A helical minibinder against glycine cleavage system H protein

The binder covered a patch of glycine cleavage system H protein made of strand residues, a loop and a short helical stretch. Valines, a phenylalanine and a proline offered nonpolar surface there, alongside several acidic side chains. Nothing was measured: all structures and outcomes were computed predictions.

Target sequence: MLAFRAIARPVAALRVRPVVAPRAAMMAMRFASTKKFSEDHEWVVVDNGVATIGITEYAQKALGDVVFVELPSVGSEIESGESIGGVESVKAASDIYAPVSGTVEEINEALGDQPSLVNKAAETDGWLAKIKLSEPGEVNELMDAEAYATFCEEQ

Starting binder, 93 residues: SLSKEELEREIMKIFEEFSVEQMSRAIRLFRERAPLYSEEVQRQGIRILVIGKNFVEAGQSEEIRQVAIKVLREMTVEALRVVLRILREVRAQ

Co-folded model of the target and the binder:
Amino acid sequence: MLAFRAIARPVAALRVRPVVAPRAAMMAMRFASTKKFSEDHEWVVVDNGVATIGITEYAQKALGDVVFVELPSVGSEIESGESIGGVESVKAASDIYAPVSGTVEEINEALGDQPSLVNKAAETDGWLAKIKLSEPGEVNELMDAEAYATFCEEQ
Amino acid sequence: SLSKEELEREIMKIFEEFSVEQMSRAIRLFRERAPLYSEEVQRQGIRILVIGKNFVEAGQSEEIRQVAIKVLREMTVEALRVVLRILREVRAQ
Repeated sequence: MLAFRAIARPVAALRVRPVVAPRAAMMAMRFASTKKFSEDHEWVVVDNGVATIGITEYAQKALGDVVFVELPSVGSEIESGESIGGVESVKAASDIYAPVSGTVEEINEALGDQPSLVNKAAETDGWLAKIKLSEPGEVNELMDAEAYATFCEEQ
Repeated sequence: SLSKEELEREIMKIFEEFSVEQMSRAIRLFRERAPLYSEEVQRQGIRILVIGKNFVEAGQSEEIRQVAIKVLREMTVEALRVVLRILREVRAQ
């Protein structure tokens, strides 16, 4: 849903259809600017009070081939910092820590049959859960992309 | 009845025999029956069956075999019995 409003340009008013511009939906879906990161290598994208979470590309590379994902139960109440599940790989197992507080609204059921989505598409189709936020301000305390990149370099 | 160690070996033997399709059927059958099991058996059973499917899909990867063996050792006898029964039912089809 990315589009630009037709902007008055001195000369560009020829036959040009709408220019690409942020549209009315841009608030929730801009995208790299809204993505946040935890020190436990989870990413967070918020839309309409619901946080989608997963693990980062950095984390999935460190884990190696994922063979099992344990997800929280839909309806569970979770608190930021709590272990809510796990990712198990051929090399290691790692807990999933909640980056935000709230209620689990949805889980990615595809991971039950295809855990490798965490490797192939960690930050897209490999999402883990959607959390209805109880403490929206917690998101503002997470790292942006630049801070996270610096954090990973210092590991 | 089989000892815990015997249950672990029997399950691993079946993973070495099964196709990906048979593993998928075992997972489906287990999920259909899951409401009949305790929450612990549900968690343990689905964990090992999904790992077993990955083992088969990867052409019996030695790395995944070792994960499966470790997980089987961590499981309760009750969960091992449920999983073995599911696998034997699928094998009989």

At the start, the binder's third helix laid I46, R47, V50 and I51 against target F68, with V50 also reaching target P115. Binder N54 touched target V67 and hydrogen-bonded to its backbone. From the fourth helix, E63 and I64 met target V90 and V67, respectively. Binder R31, R43 and R47 formed salt bridges with target D113, E70 and E88, in that order. Each round made swaps in the best binder so far, called the parent.

Round 1 tried K53→E + E63→K, and the variant underperformed in silico. No reliable complex emerged. Binder K53, on the third helix, had grazed target D113, so a glutamate there may have been repelled, though the charge reversal beside target V90 could also have contributed.

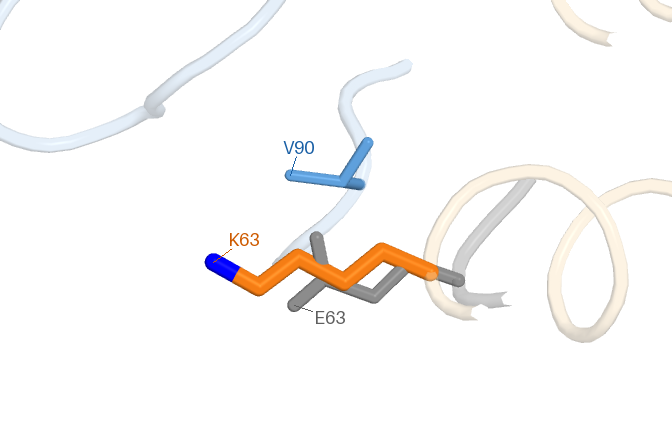
E63→K beside target V90, with the old side chain in gray, the new one in orange and target residues in blue. Each close-up shows one of several predicted models, with close polar atoms joined by dashes; the text counts only contacts that most of the models share.

In round 2, V50→R + E63→A was predicted to be beneficial and gave a new parent. Arginine kept the contact with target F68 and reached G112 in place of P115, while alanine still rested on target V90. The long arginine stem can lie against an aromatic ring, and removing a glutamate may have suited this acidic surface. The gain came despite the loss of binder R31's salt bridge.

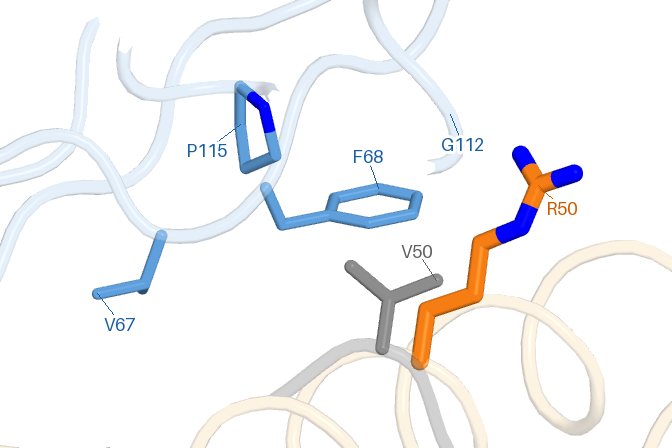
V50→R with target V67, F68, G112 and P115.

Round 3 introduced K13→R + N54→V, giving what was expected to be a much weaker binder. Its placement was uncertain. Binder K13, on the first helix, had no lasting target contact, and valine could not make N54's side-chain hydrogen bond, but neither swap was tested alone.

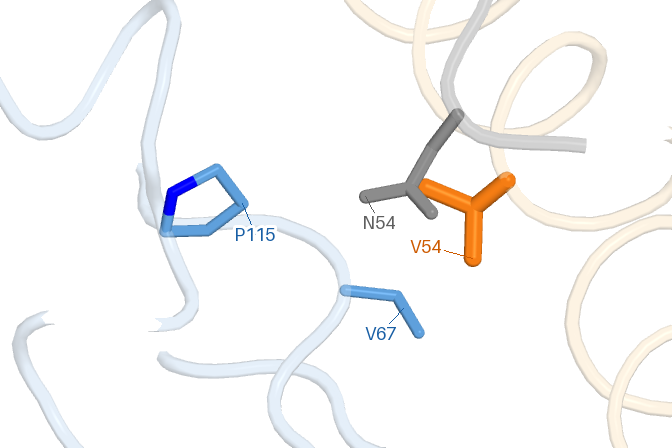
N54→V with target V67 and P115.

With R50→V + V67→S, round 4 underperformed badly in silico. The variant found no dependable position. It removed the arginine lying on target F68 and G112, and put a small polar group where the binder's own V67, on the fourth helix, had touched target E88 and V90. Both swaps plausibly reduced packing.

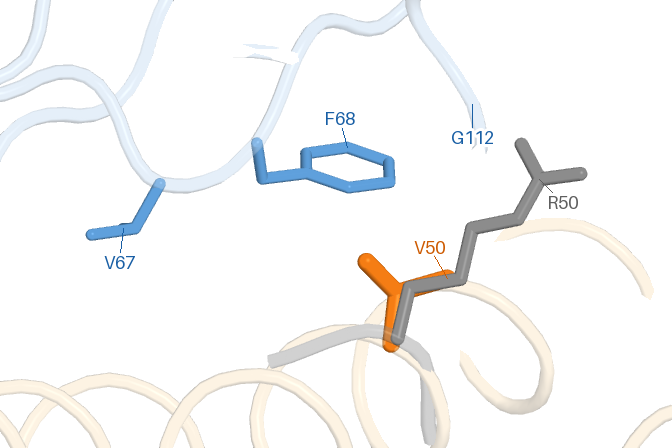
R50→V overlaid on the parent's pose, with target V67, F68 and G112.

The pair in round 5, R47→T + K70→Q, was predicted to be strongly deleterious. Binder R47 and K70, the latter on the fourth helix, had both formed salt bridges with target E88. Neutral replacements left that carboxylate without either partner, which may explain why no convincing complex formed.

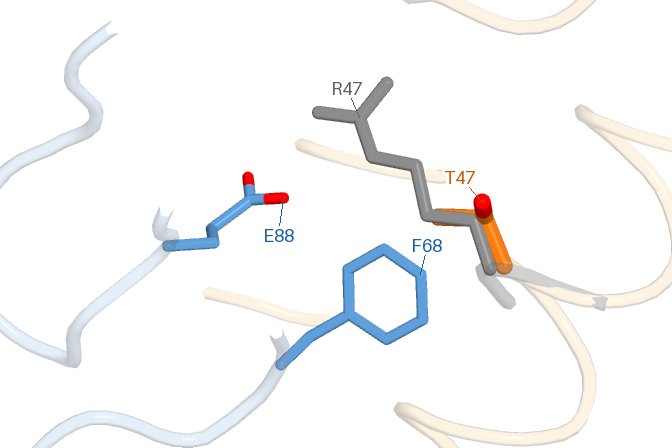
R47→T overlaid on the parent's pose, with target F68 and E88.

Round 6 combined R47→M + A63→P and was expected to yield a far weaker binder. The binding mode was unresolved. Methionine could in principle cover target F68 but could not pair with E88, and proline risked distorting the fourth helix beside target V90.

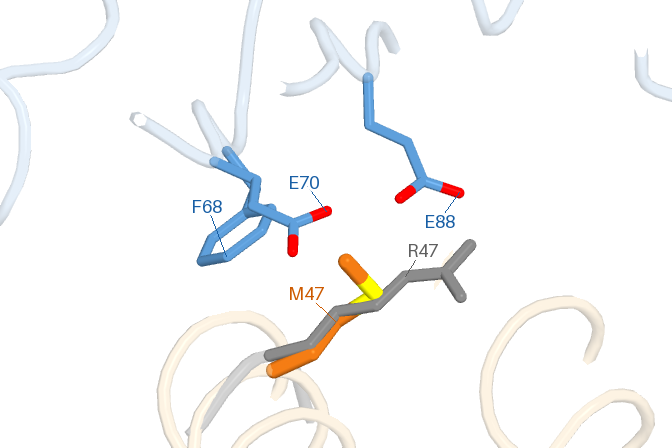
R47→M overlaid on the parent's pose, with target F68, E70 and E88.

In round 7, binder swaps V67→M + V71→D underperformed by a wide margin in silico. Again the placement was unreliable. Methionine may have crowded the space against target E88 and V90, while aspartate put a negative charge at a fourth-helix position that had brushed E88.

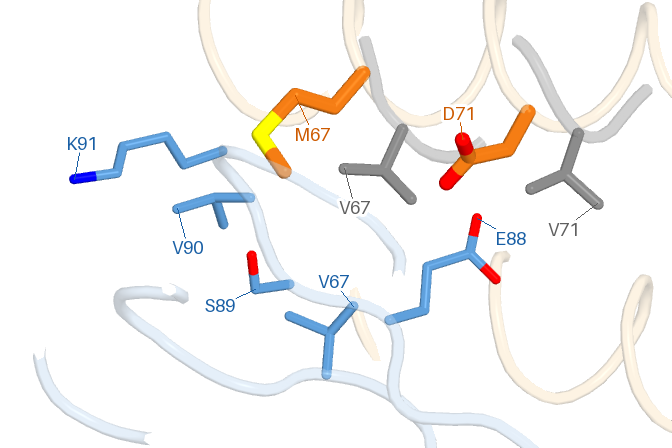
Binder V67→M + V71→D overlaid on the parent's pose, with target V67, E88, S89, V90 and K91.

Round 8 made G52→A + I64→V, which outperformed the parent in silico and replaced it. Binder position 52 made no persistent target contact either way, but alanine may have steadied the third helix, since it favors helices more than glycine does. The smaller V64 still met target V67. Binder N54 lost its hydrogen bond, so the contacts offered no clear reason for the gain.

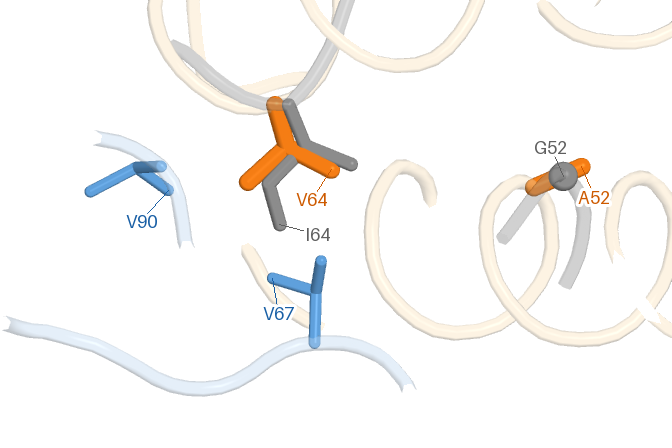
I64→V + G52→A with target V67 and V90.

R43→K + V71→L followed in round 9 and was predicted to be highly deleterious. Lysine only grazed target E70, where arginine had formed a salt bridge, and leucine remained marginal to target E88. Binder V64 and V67 also lost their hold on target V67 and V90, respectively. Keeping the charge was apparently insufficient, perhaps because arginine's reach and flat guanidinium group mattered, though the bulkier leucine might have shifted the fourth helix.

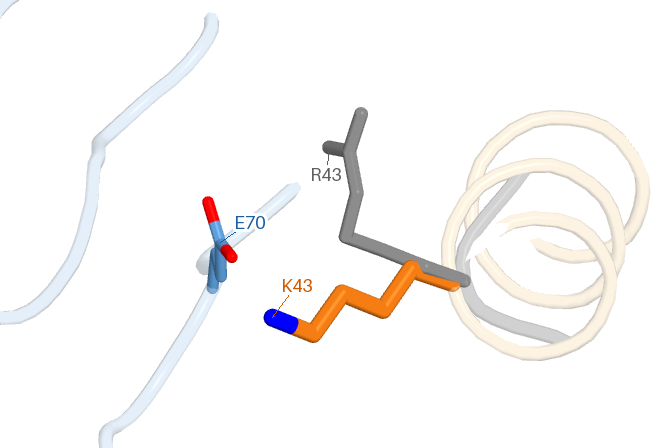
R43→K with target E70.

Round 10 brought R28→E + N54→V + K70→R, expected to give a much stronger binder, and all three were carried forward. Binder position 28, on the second helix, had no stable target contact before or after. V54 packed against target V67, a nonpolar match at a site where asparagine had already lost its hydrogen bond. Binder R70 gave up the salt bridge to target E88, and binder V67 also parted from E88. These contacts did not explain so large a gain, but N54→V, part of the setback in round 3, was evidently acceptable in this setting.

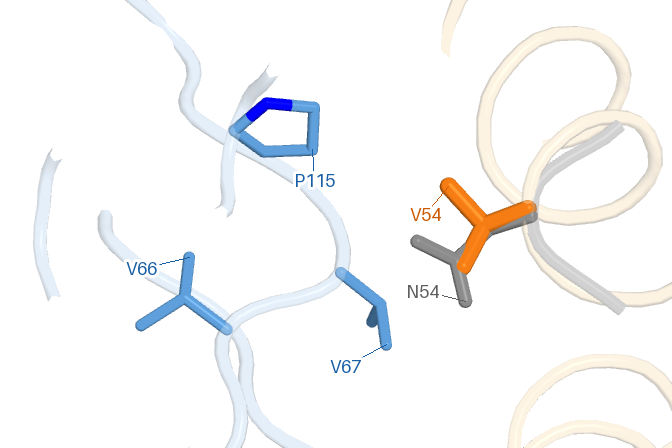
N54→V with target V66, V67 and P115.

In round 11, I46→Q + R50→Y produced a variant expected to be a weaker binder. Glutamine skimmed target F68, as isoleucine had in the parent. Tyrosine retained the contacts with target F68 and G112, and binder V67 regained target E88. With packing preserved, the loss of positive charge near an acidic surface was one possible cause.

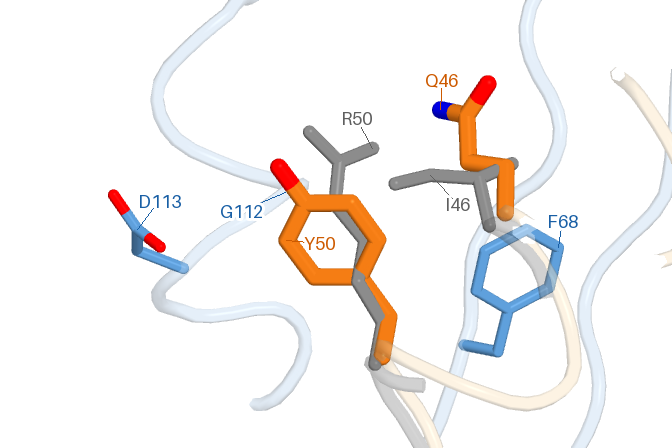
R50→Y + I46→Q with target F68, G112 and D113.

Round 12 tested R43→Q + R47→M + A63→G, and the prediction was sharply deleterious. No trustworthy arrangement remained. The swaps removed the binder's charged partners for target E70 and E88, along with the methyl group that had touched target V90.

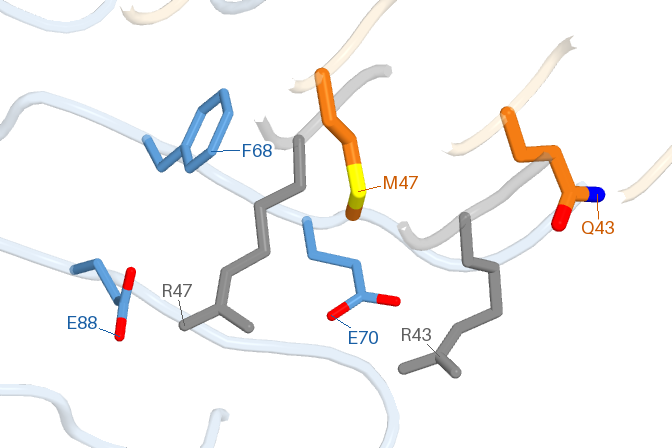
R47→M + R43→Q with target F68, E70 and E88.

For round 13, R50→L + I51→Y + V54→I fell far behind in silico. The binder had no well-defined position. These third-helix sites had covered target F68, G112 and V67. Larger side chains at 51 and 54 may have overfilled the interface, and leucine again removed the charge at 50.

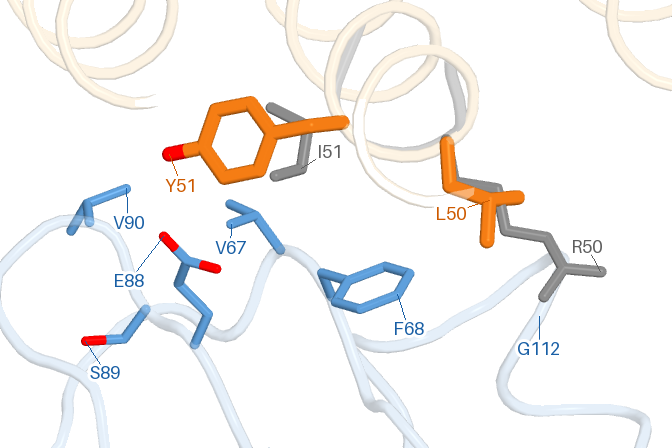
I51→Y + R50→L overlaid on the parent's pose, with target V67, F68, E88, S89, V90 and G112.

Round 14 paired R47→Q + R50→Q, with a much weaker binder expected. Both glutamines still lay on target F68, and Q50 on G112, but the salt bridge to target E88 vanished, as did the one between binder R43 and target E70. This suggested that the arginines supplied useful charge as well as packing.

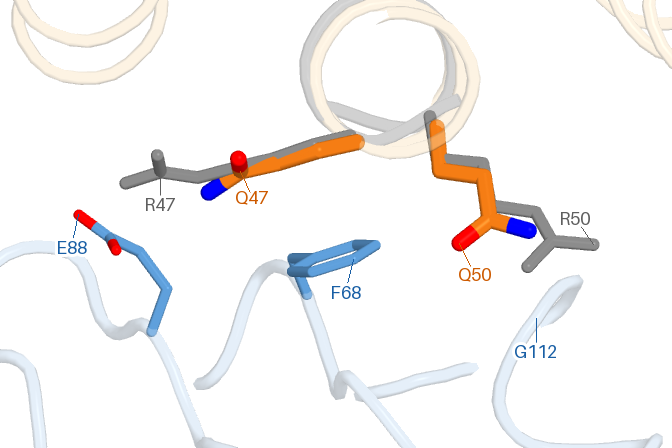
R50→Q + R47→Q with target F68, E88 and G112.

In round 15, R50→V + V54→S + A63→E underperformed greatly in silico. V50 touched target F68 and P115, and S54 hydrogen-bonded to the backbone of target V67. Binder R31 gained a hydrogen bond to the backbone of target G112, and I51 reached target V67. However, binder E63, still on target V90, sat close to target D65. That repulsion and the missing arginine may have outweighed the added contacts.

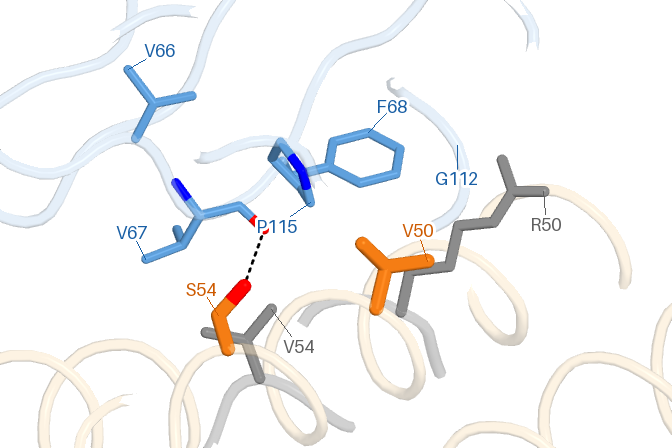
R50→V + V54→S with target V66, V67, F68, G112 and P115.

The best design was the parent from round 10, carrying R28→E + V50→R + G52→A + N54→V + E63→A + I64→V + K70→R. It far outperformed the start in silico, and its interface was predicted with confidence.

Final binder: SLSKEELEREIMKIFEEFSVEQMSRAIELFRERAPLYSEEVQRQGIRILRIAKVFVEAGQSEAVRQVAIRVLREMTVEALRVVLRILREVRAQ

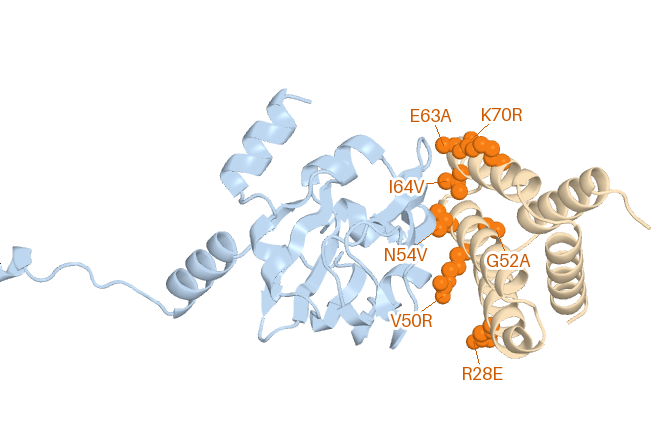
The whole final complex, with the target in pale blue, the binder in pale orange and side chains that differ from the start as orange spheres.

The predictions favored a binder that covered the nonpolar patch and met the surrounding acids with positive charge. On the third helix, that meant arginines at 43 and 47 for target E70 and E88, and lysine at 53, which bridged to target D113 in the final design. Binder R47, R50 and I51 covered target F68, with R50 extending to G112. Compact nonpolar side chains suited the rest: binder V54 and V64 against target V67, and binder A63 and V67 against target V90.

The predictions disfavored variants that replaced the arginines at binder positions 43, 47 or 50, placed acids at 53, 63 or 71, enlarged the side chains at 51 or 67, or put proline or glycine at 63. Because swaps always came in groups, these preferences remained inferences about individual positions.